Fitting a small binder to ribonuclease VapC

A lone tryptophan stands out in this site on ribonuclease VapC from Alphaproteobacteria, amid a largely helical surface of arginines, glutamines and nonpolar side chains. The binder is an 84-residue miniprotein.

Target sequence: MRFLVDTNVISEIRKRERADPNVIRWVSQTPAEDIGTSVLVLAEIRRGIELKRRNDPLQAKSLDRWFSQMRARLADRVIPIDETTAETLAILGIPNPLPLIDSLLAATAKVHGLTLVTRNITDIAATGVSLLDPFAAS

Starting binder: MSEEEQRKMMKELFKILKELASVPDEEERKEKIREKIEELKEESDDEGNELLVEILESMYNSESPGFFFLLIKMILEDEEDEDE

The predicted pose of the binder on its target:
């Protein structure tokens, strides 16, 4: 596993023909075993589905099936947050604090020696974490 | 490439992927990918066809075609009845 993908990358592919072609290119060129994510990303996706359920329960049911299948296929490539990651998080916010989710993703990537795949390069670059923006033109 | 041309290219891409996802035999699927690559290369070189060829070539040459095939199969399963 080389890459930790964020919520935006995973959700982009579900857009089908409306997806960003640069994201589609990157995903098509990357071996499946190299792609993982964080439990935080799964939580963000679940929260989005539950918010959708309030207004559009049929679409939420479709998203439930998609989420379950995606989760099953990721299997052991979903990284939890442990004490080491929490301690790394505290250091990354010095001197410039980051939003909590971005900090946790960056800390996870740093602890596991991964490249964080995200659109949000600007705020995270100062941490020194390896970054890749799959929305950027190649 | 214009936004209209990009949308047309992405629609064509997903049409191809849906056809490939319906082919259960891996060797038959790879042969269909190769045939489509050849068809696109015989057309005019434009940015849309170049990107399609790039994506299809990466899929043809990969034994593990990345997260993308996994997600396409999940999209197709969402369109099917659950009692099968």
């Amino acid at each position: 596993m080389r890459f930790l993908v964020d919520t935006n990358v995973i959700s982009e592919i579900r857009k089908r023909e409306r997806a960003d072609p640069n994201v589609i290119r990157w995903v098509s060129q990357t071996p499946a075993e190299d792609i993982g994510t964080s439990v935080l990303v799964l939580a963000e996706i679940r929260r989005g589905i539950e918010l959708k359920r309030r207004n559009d329960p049929l679409q939420a049911k479709s998203l439930d099936r998609w989420f379950s299948q995606m989760r099953a296929r990721l299997a052991d490539r979903v990284i939890p947050i442990d004490e080491t990651t929490a301690e790394t998080l505290a250091i990354l916010g010095i001197p410039n604090p980051l939003p909590l989710i971005d900090s946790l993703l960056a800390a996870t990537a740093k602890v596991h020696g991964l490249t964080l795949v995200t659109r949000n390069i600007t705020d995270i670059a100062a941490t020194g974490v390896s970054l890749l923006d799959p929305f950027a033109a190649s | 490439m214009s936004e209209e041309e990009q949308r047309k290219m992405m629609k064509e891409l997903f049409k191809i992927l849906k056809e490939l996802a319906s082919v259960p035999d891996e060797e038959e699927r790879k042969e269909k990918i190769r045939e489509k690559i050849e068809e696109l290369k015989e057309e005019s070189d434009d940015e849309g066809n170049e990107l399609l060829v790039e994506i299809l070539e990466s899929m043809y040459n990969s034994e593990s075609p990345g997260f993308f095939f996994l997600l396409i199969k999940m999209i197709l399963e969402d369109e099917e009845d659950e009692d099968e």

Structures and binding outcomes here are all computed, not measured. Each candidate is made from and compared with the best design so far, called the parent. Changes are always to the binder, and the residues they contact are the target's.

In which direction, if any, do Q6Y, M10F and I55W move predicted binding? In the parent, Gln6 rests on Pro21, Met10 on Glu17, Ala19, Pro21 and Ile24, and Ile55 on Arg25. Sharply downward. No reliable complex emerges. These aromatic rings may crowd the interface, though none is tested alone.

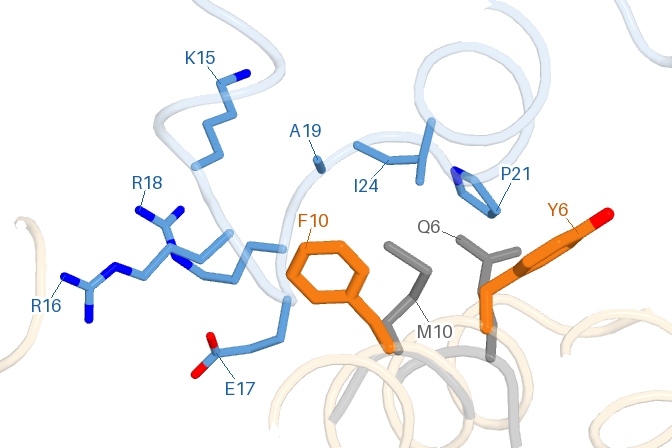
M10F and Q6Y overlaid on the parent's pose near Glu17, Pro21 and Ile24, with old side chains gray, new ones orange and target residues blue. Throughout, dashed lines are the polar contacts of just the one model drawn; the text goes by what most predictions agree on, which may be fewer bonds.

Is Q6L with F14Y and E82L a predicted improvement? Gln6 meets Pro21, Phe14 lies against Arg16 and Glu17, and Glu82 has no stable partner. No, it is a long step backward. The binder cannot be placed with confidence, so no contacts explain the loss.

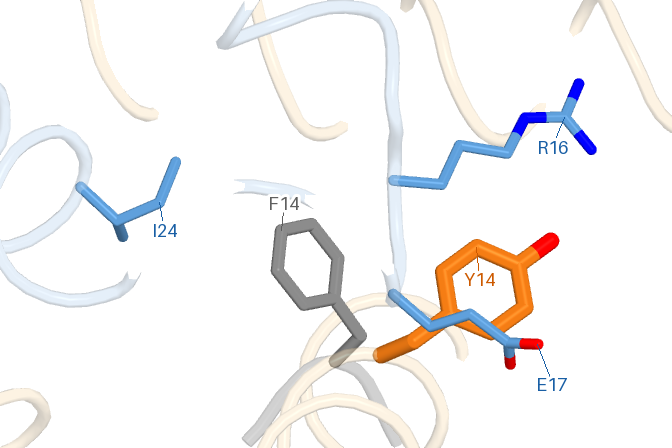
F14Y beside target Arg16, Glu17 and Ile24.

Do E54L, S64Y, F68L and E82N make a better binder in the model? Glu54 forms a salt bridge with Arg25 and a hydrogen bond with Gln29, Ser64 hydrogen-bonds to Glu33, Phe68 covers Ile24, and Glu82 is free. No, a much worse one. The pose is again uncertain; losing the polar pairings may contribute.

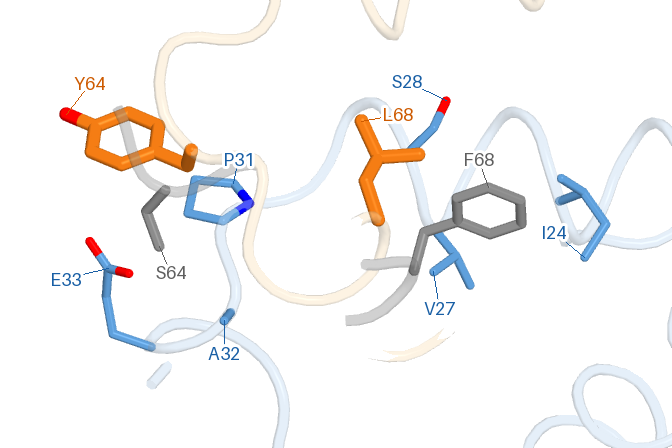
S64Y and F68L near target Ile24, Val27, Ala32 and Glu33.

Is the candidate with G66A, F67W, M74I and I75V worth pursuing? Gly66 has no lasting contact, Phe67 touches Val27, Met74 spans Trp66, Gln69 and Met70, and Ile75 meets Arg16. Not for predicted binding, which is about unchanged. Trp67 reaches Ala32 and Ile35 and Val75 keeps Arg16, but Ile74 retains only Gln69. Gains and losses may cancel, and the parent stays.

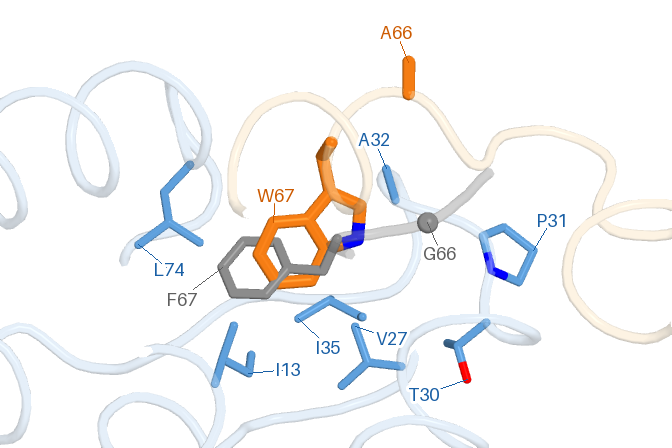
F67W and G66A near target Val27, Ala32 and Ile35.

Are R7E, L13K, L70W and E82T predicted to strengthen binding? Arg7 grazes Arg18, Leu13 grazes Ile24, Leu70 leans on Arg73, and Glu82 is free. No, binding appears far weaker. Without a credible pose, the cause stays open.

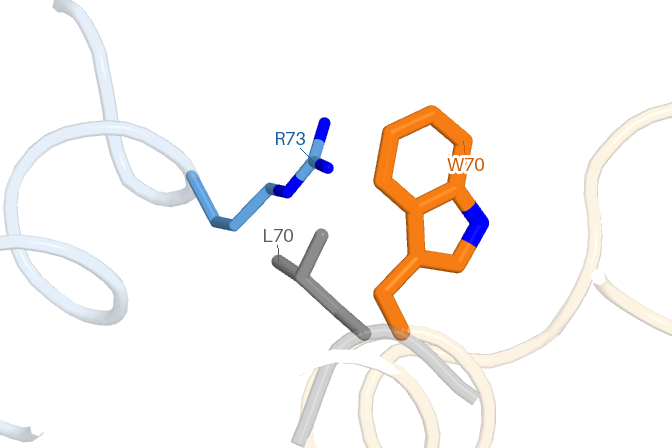
L70W beside target Arg73.

What verdict describes the predicted effect of L51Y? Leu51, in the binder's third helix, only brushes Pro21 and Arg25. Improvement, and a large one. Tyr51 sits against both and hydrogen-bonds to the backbone of Pro21. Its ring probably fills space that leucine leaves open, while its hydroxyl fixes the position. This becomes the parent.

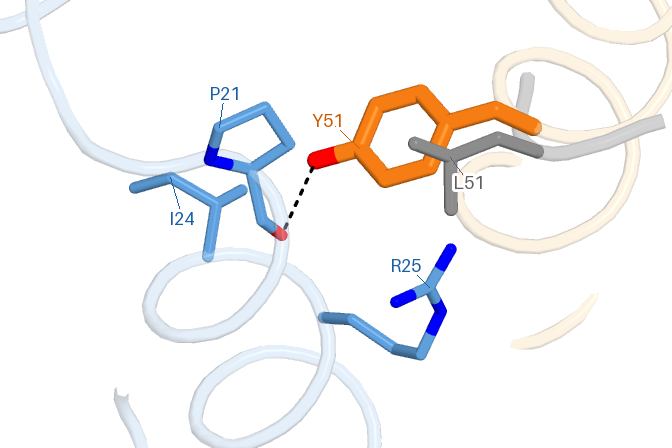
L51Y with target Pro21, Ile24 and Arg25.

Which way do S58L, S62N and L70D move modelled binding? Ser58 touches Ser28, Ser62 sits in a loop without a steady partner, and Leu70 leans on Arg73. Upward. The pose shifts: Leu58 spreads over Arg25, Ser28 and Gln29, Asn62 hydrogen-bonds to the backbone of Ser28 and Thr30, and Asp70 forms a salt bridge with Arg73. Added packing, backbone bonding and charge pairing could each help. All three carry forward.

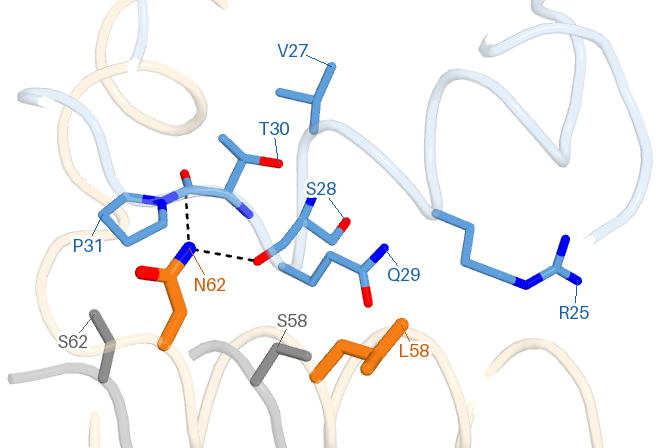
S58L and S62N near target Arg25, Ser28, Gln29 and Thr30.

Is the candidate with Q6R, L71F, I72T and E80D a predicted improvement? Gln6 meets Pro21, Leu71 contacts Ile13 and Met70, Ile72 skims Ile13, and Glu80 has no stable partner. No, it is a step backward. Phe71 adds Trp66, but the pose moves and the binder's Phe14 and Ile55 leave Ile24. A new contact may cost more elsewhere than it brings.

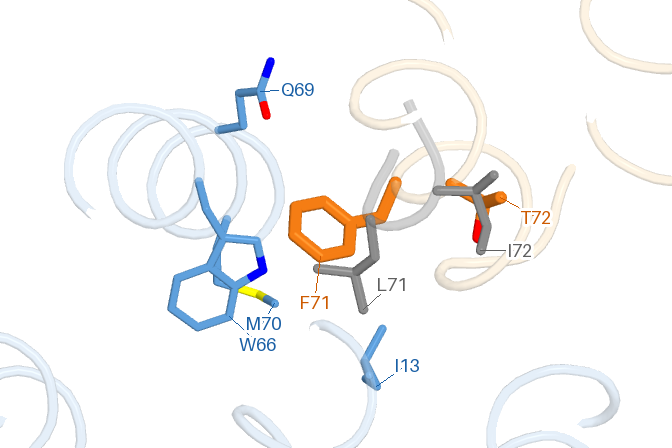
L71F and I72T near target Ile13, Trp66 and Met70.

Does E31R make a better binder in the model? Glu31, in the second helix, has no lasting contact with the target. No, it is about the same. Arg31 finds no partner either, which likely explains why reversing the charge matters so little. The parent stays.

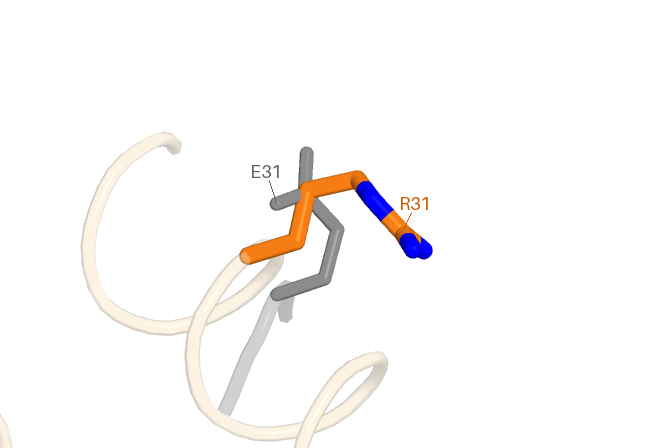
E31R, with no target residue near enough to draw.

Is E82D worth pursuing? Glu82 lies in the binder's acidic tail, without a steady partner. Not for predicted binding, which hardly moves. Asp82 keeps the charge and is equally unengaged, so the parent stays.

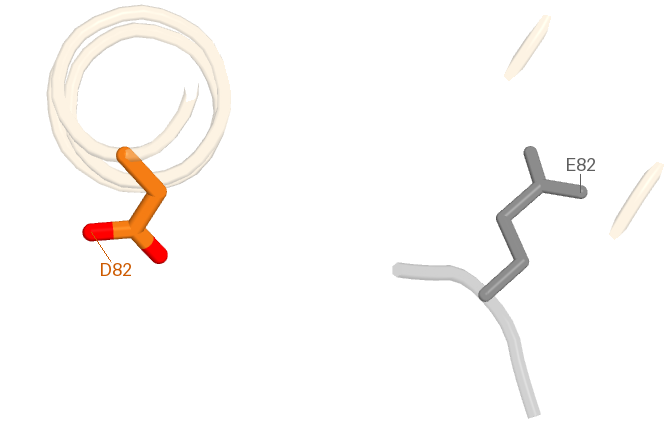
E82D, with the parent overlaid on the new pose and no target residue near enough to draw.

Is E54N predicted to bind more strongly? Glu54 lies along Arg25 and forms a salt bridge with it. No, it appears to bind more weakly. Asn54 still hydrogen-bonds to Arg25, but a shorter, neutral side chain probably holds the arginine less well in this parent.

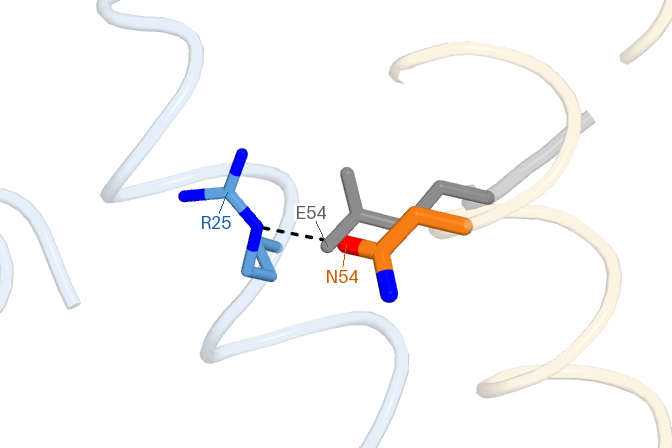
E54N beside target Arg25.

What is the predicted effect of M10K, F68P, L71Y and M74I? Met10 covers Glu17, Ala19 and Pro21; Phe68 covers Ile24, Val27 and Ser28; Leu71 meets Ile13 and Met70; and Met74 spans Trp66, Gln69 and Met70. Decline, and a steep one. Lys10 keeps only Glu17, Pro68 keeps only Val27, and the binder's Tyr51 loses its hydrogen bond. Proline may also distort the fourth helix, though the blame cannot be divided.

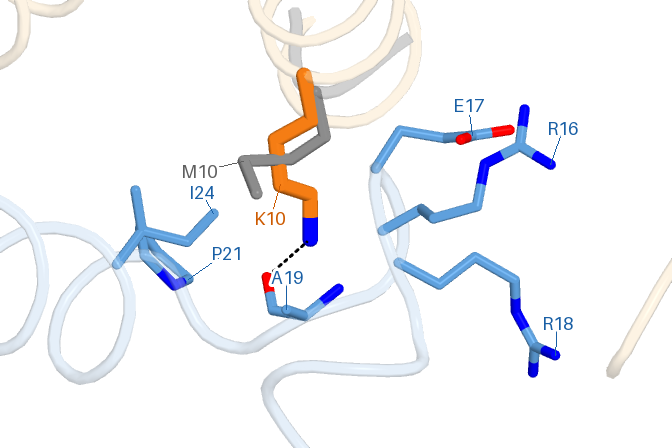
M10K near target Glu17, Ala19 and Pro21.

In which direction do E54A and D70E move computed binding? Glu54 forms a salt bridge with Arg25, and Asp70 with Arg73. Steeply downward. Glu70 preserves its bridge, while Ala54 scarcely reaches Arg25 and the binder's Leu58 slips off that arginine too. Releasing Arg25 is the likelier cause, though the longer acid may contribute.

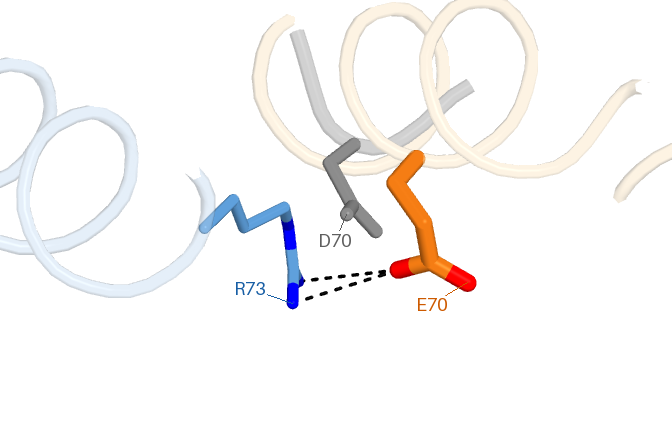
D70E beside target Arg73.

Is F14I a predicted improvement? Phe14, in the first helix, lies against Arg16 and Ile24. No, it is a step backward. Ile14 touches Arg16 and Glu17 but misses Ile24, suggesting that the ring's reach to this nonpolar residue matters.

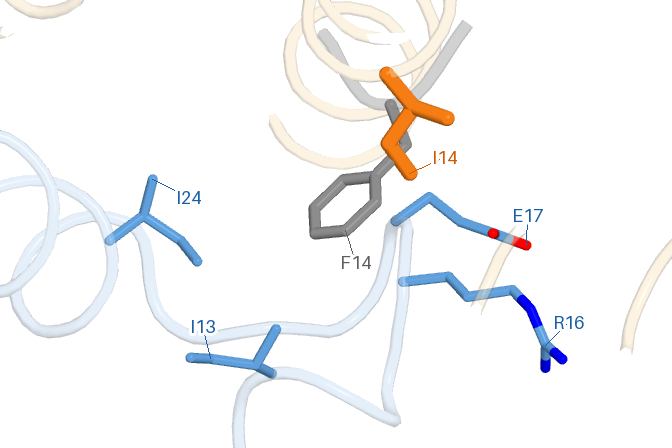
F14I with target Arg16, Glu17 and Ile24.

Do S64D and I75A make a better binder in the model? Ser64 touches Pro31, shares a backbone hydrogen bond with Ala32 and bonds to Glu33, while Ile75 contacts Ile13 and Arg16. Yes, they do. Asp64 keeps the Ala32 bond and forms a salt bridge with Arg73. Ala75 settles against Arg14, its backbone hydrogen-bonding to Arg16. Either the added charge or a closer approach could be responsible, and both changes are kept.

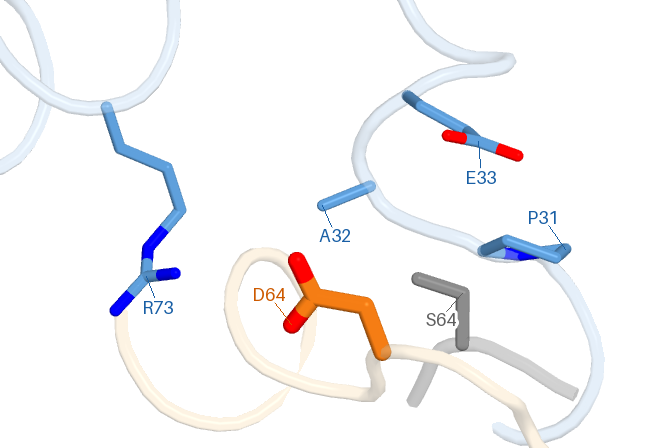
S64D near target Ala32, Glu33 and Arg73.

Is the candidate with G48A, F67L, M74I and D78N worth pursuing? Gly48 has no steady partner, Phe67 sits among Ala32, Ile35 and Leu74, Met74 touches Trp66, and Asp78 forms a salt bridge with Arg14. Yes, it is predicted to bind better. Leu67 keeps those neighbours and adds Arg73, Ile74 adds Gln69, and Asn78 trades the bridge for contact with Trp66 and a hydrogen bond to Gln69. Ala48 makes no contact but may steady its helix. All four carry forward; M74I also appears in candidates that gain nothing, so the combination probably matters.

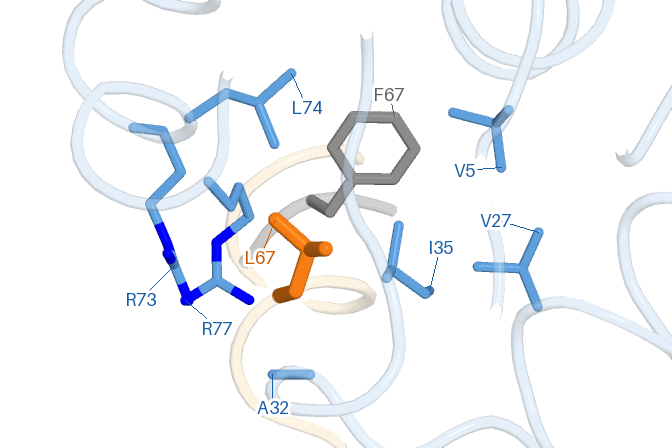
F67L among target Ala32, Ile35, Arg73 and Leu74.

Are F14L and E80R predicted to strengthen binding? Phe14 contacts Arg16, Glu17 and Ile24, while Glu80 now lies along Arg14 and Lys15, bonding to the Lys15 backbone and pairing with Arg18. No, binding appears far weaker. Leu14 misses Ile24, as isoleucine does, and Arg80 loses hold of the target. That basic patch may repel an arginine.

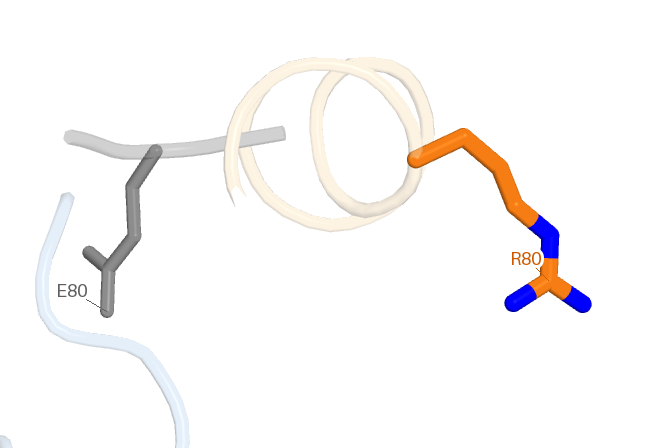
E80R, with the parent overlaid on the new pose and no target residue near enough to draw.

What verdict sums up the predicted effect of L13F, D70N, I72L and L76D? Leu13, Ile72 and Leu76 lightly touch Ile24, Ile13 and Arg16 respectively, and Asp70 pairs with Arg73. Decline, by a wide margin. Phe13 gains a firmer contact with Ile24, but Asn70 cannot form the salt bridge, and Leu72 and Asp76 have no stable partners. The lost charge pair is one plausible cause among several.

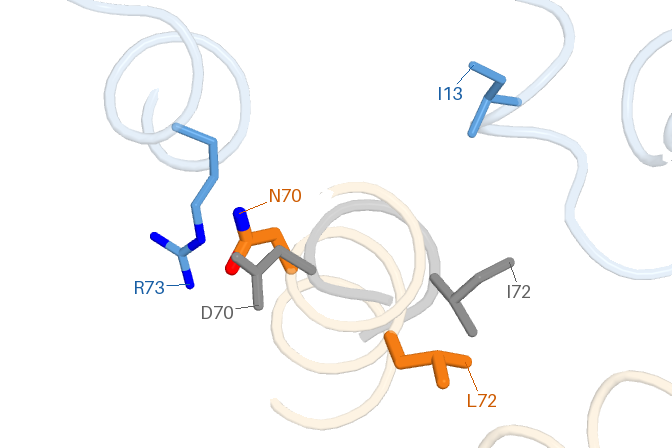
D70N and I72L near target Ile13 and Arg73.

Which way do E54N, F68L and E80A move predicted binding? Glu54 pairs with Arg25, Phe68 covers Ile24, Val27 and Ser28, and Glu80 engages Arg14, Lys15 and Arg18. Neither way; it stays about level, and the parent is kept. Asn54 hydrogen-bonds to Arg25, Leu68 gives up Ile24, and Ala80 disengages. The contacts do not explain why these losses are tolerated, but the cost of E54N evidently depends on its surroundings.

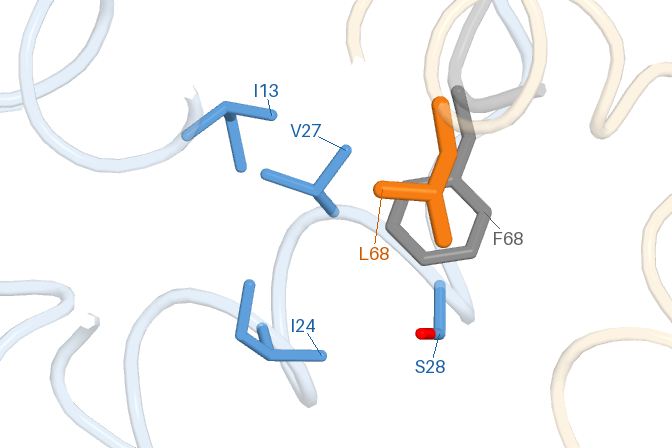
F68L near target Ile24, Val27 and Ser28.

The best design overall carries G48A, L51Y, S58L, S62N, S64D, F67L, L70D, M74I, I75A and D78N. It has a confidently modelled interface and is predicted to bind far better than the starting binder.

Final binder: MSEEEQRKMMKELFKILKELASVPDEEERKEKIREKIEELKEESDDEANEYLVEILELMYNNEDPGLFFDLIKIALENEEDEDE

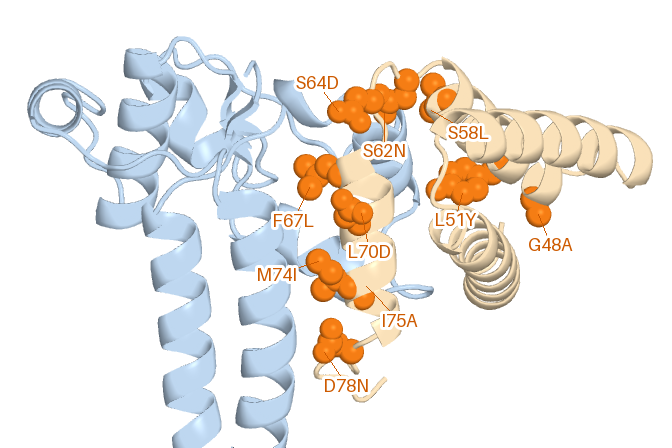
The final complex, with the target pale blue, the binder pale orange and side chains that differ from the start as orange spheres.

What does this target want? The predictions most clearly favor tyrosine at binder position 51, reaching the target's Pro21 and Arg25, and phenylalanine at 14, reaching Arg16 and Ile24. They favor an acid at 54 facing Arg25, although asparagine passes in one combination. Nonpolar binder residues at 10, 55, 58, 67, 68, 71 and 74 supply much of the remaining modelled interface, from the target's Pro21 round to Trp66.

With less certainty, since they arrive in groups, the predictions favor the binder's Asn62 and Asp64 against the target backbone from Ser28 to Ala32, Asp70 opposite Arg73, a small residue at 75, and Asn78 beside Trp66 and Gln69. They disfavor aliphatic replacements at 14, and combinations that strip the side chain from 54, neutralize 70, enlarge 71, or put proline at 68 or arginine at 80. The changes at binder positions 31 and 82 that are tested alone leave predicted binding where it is.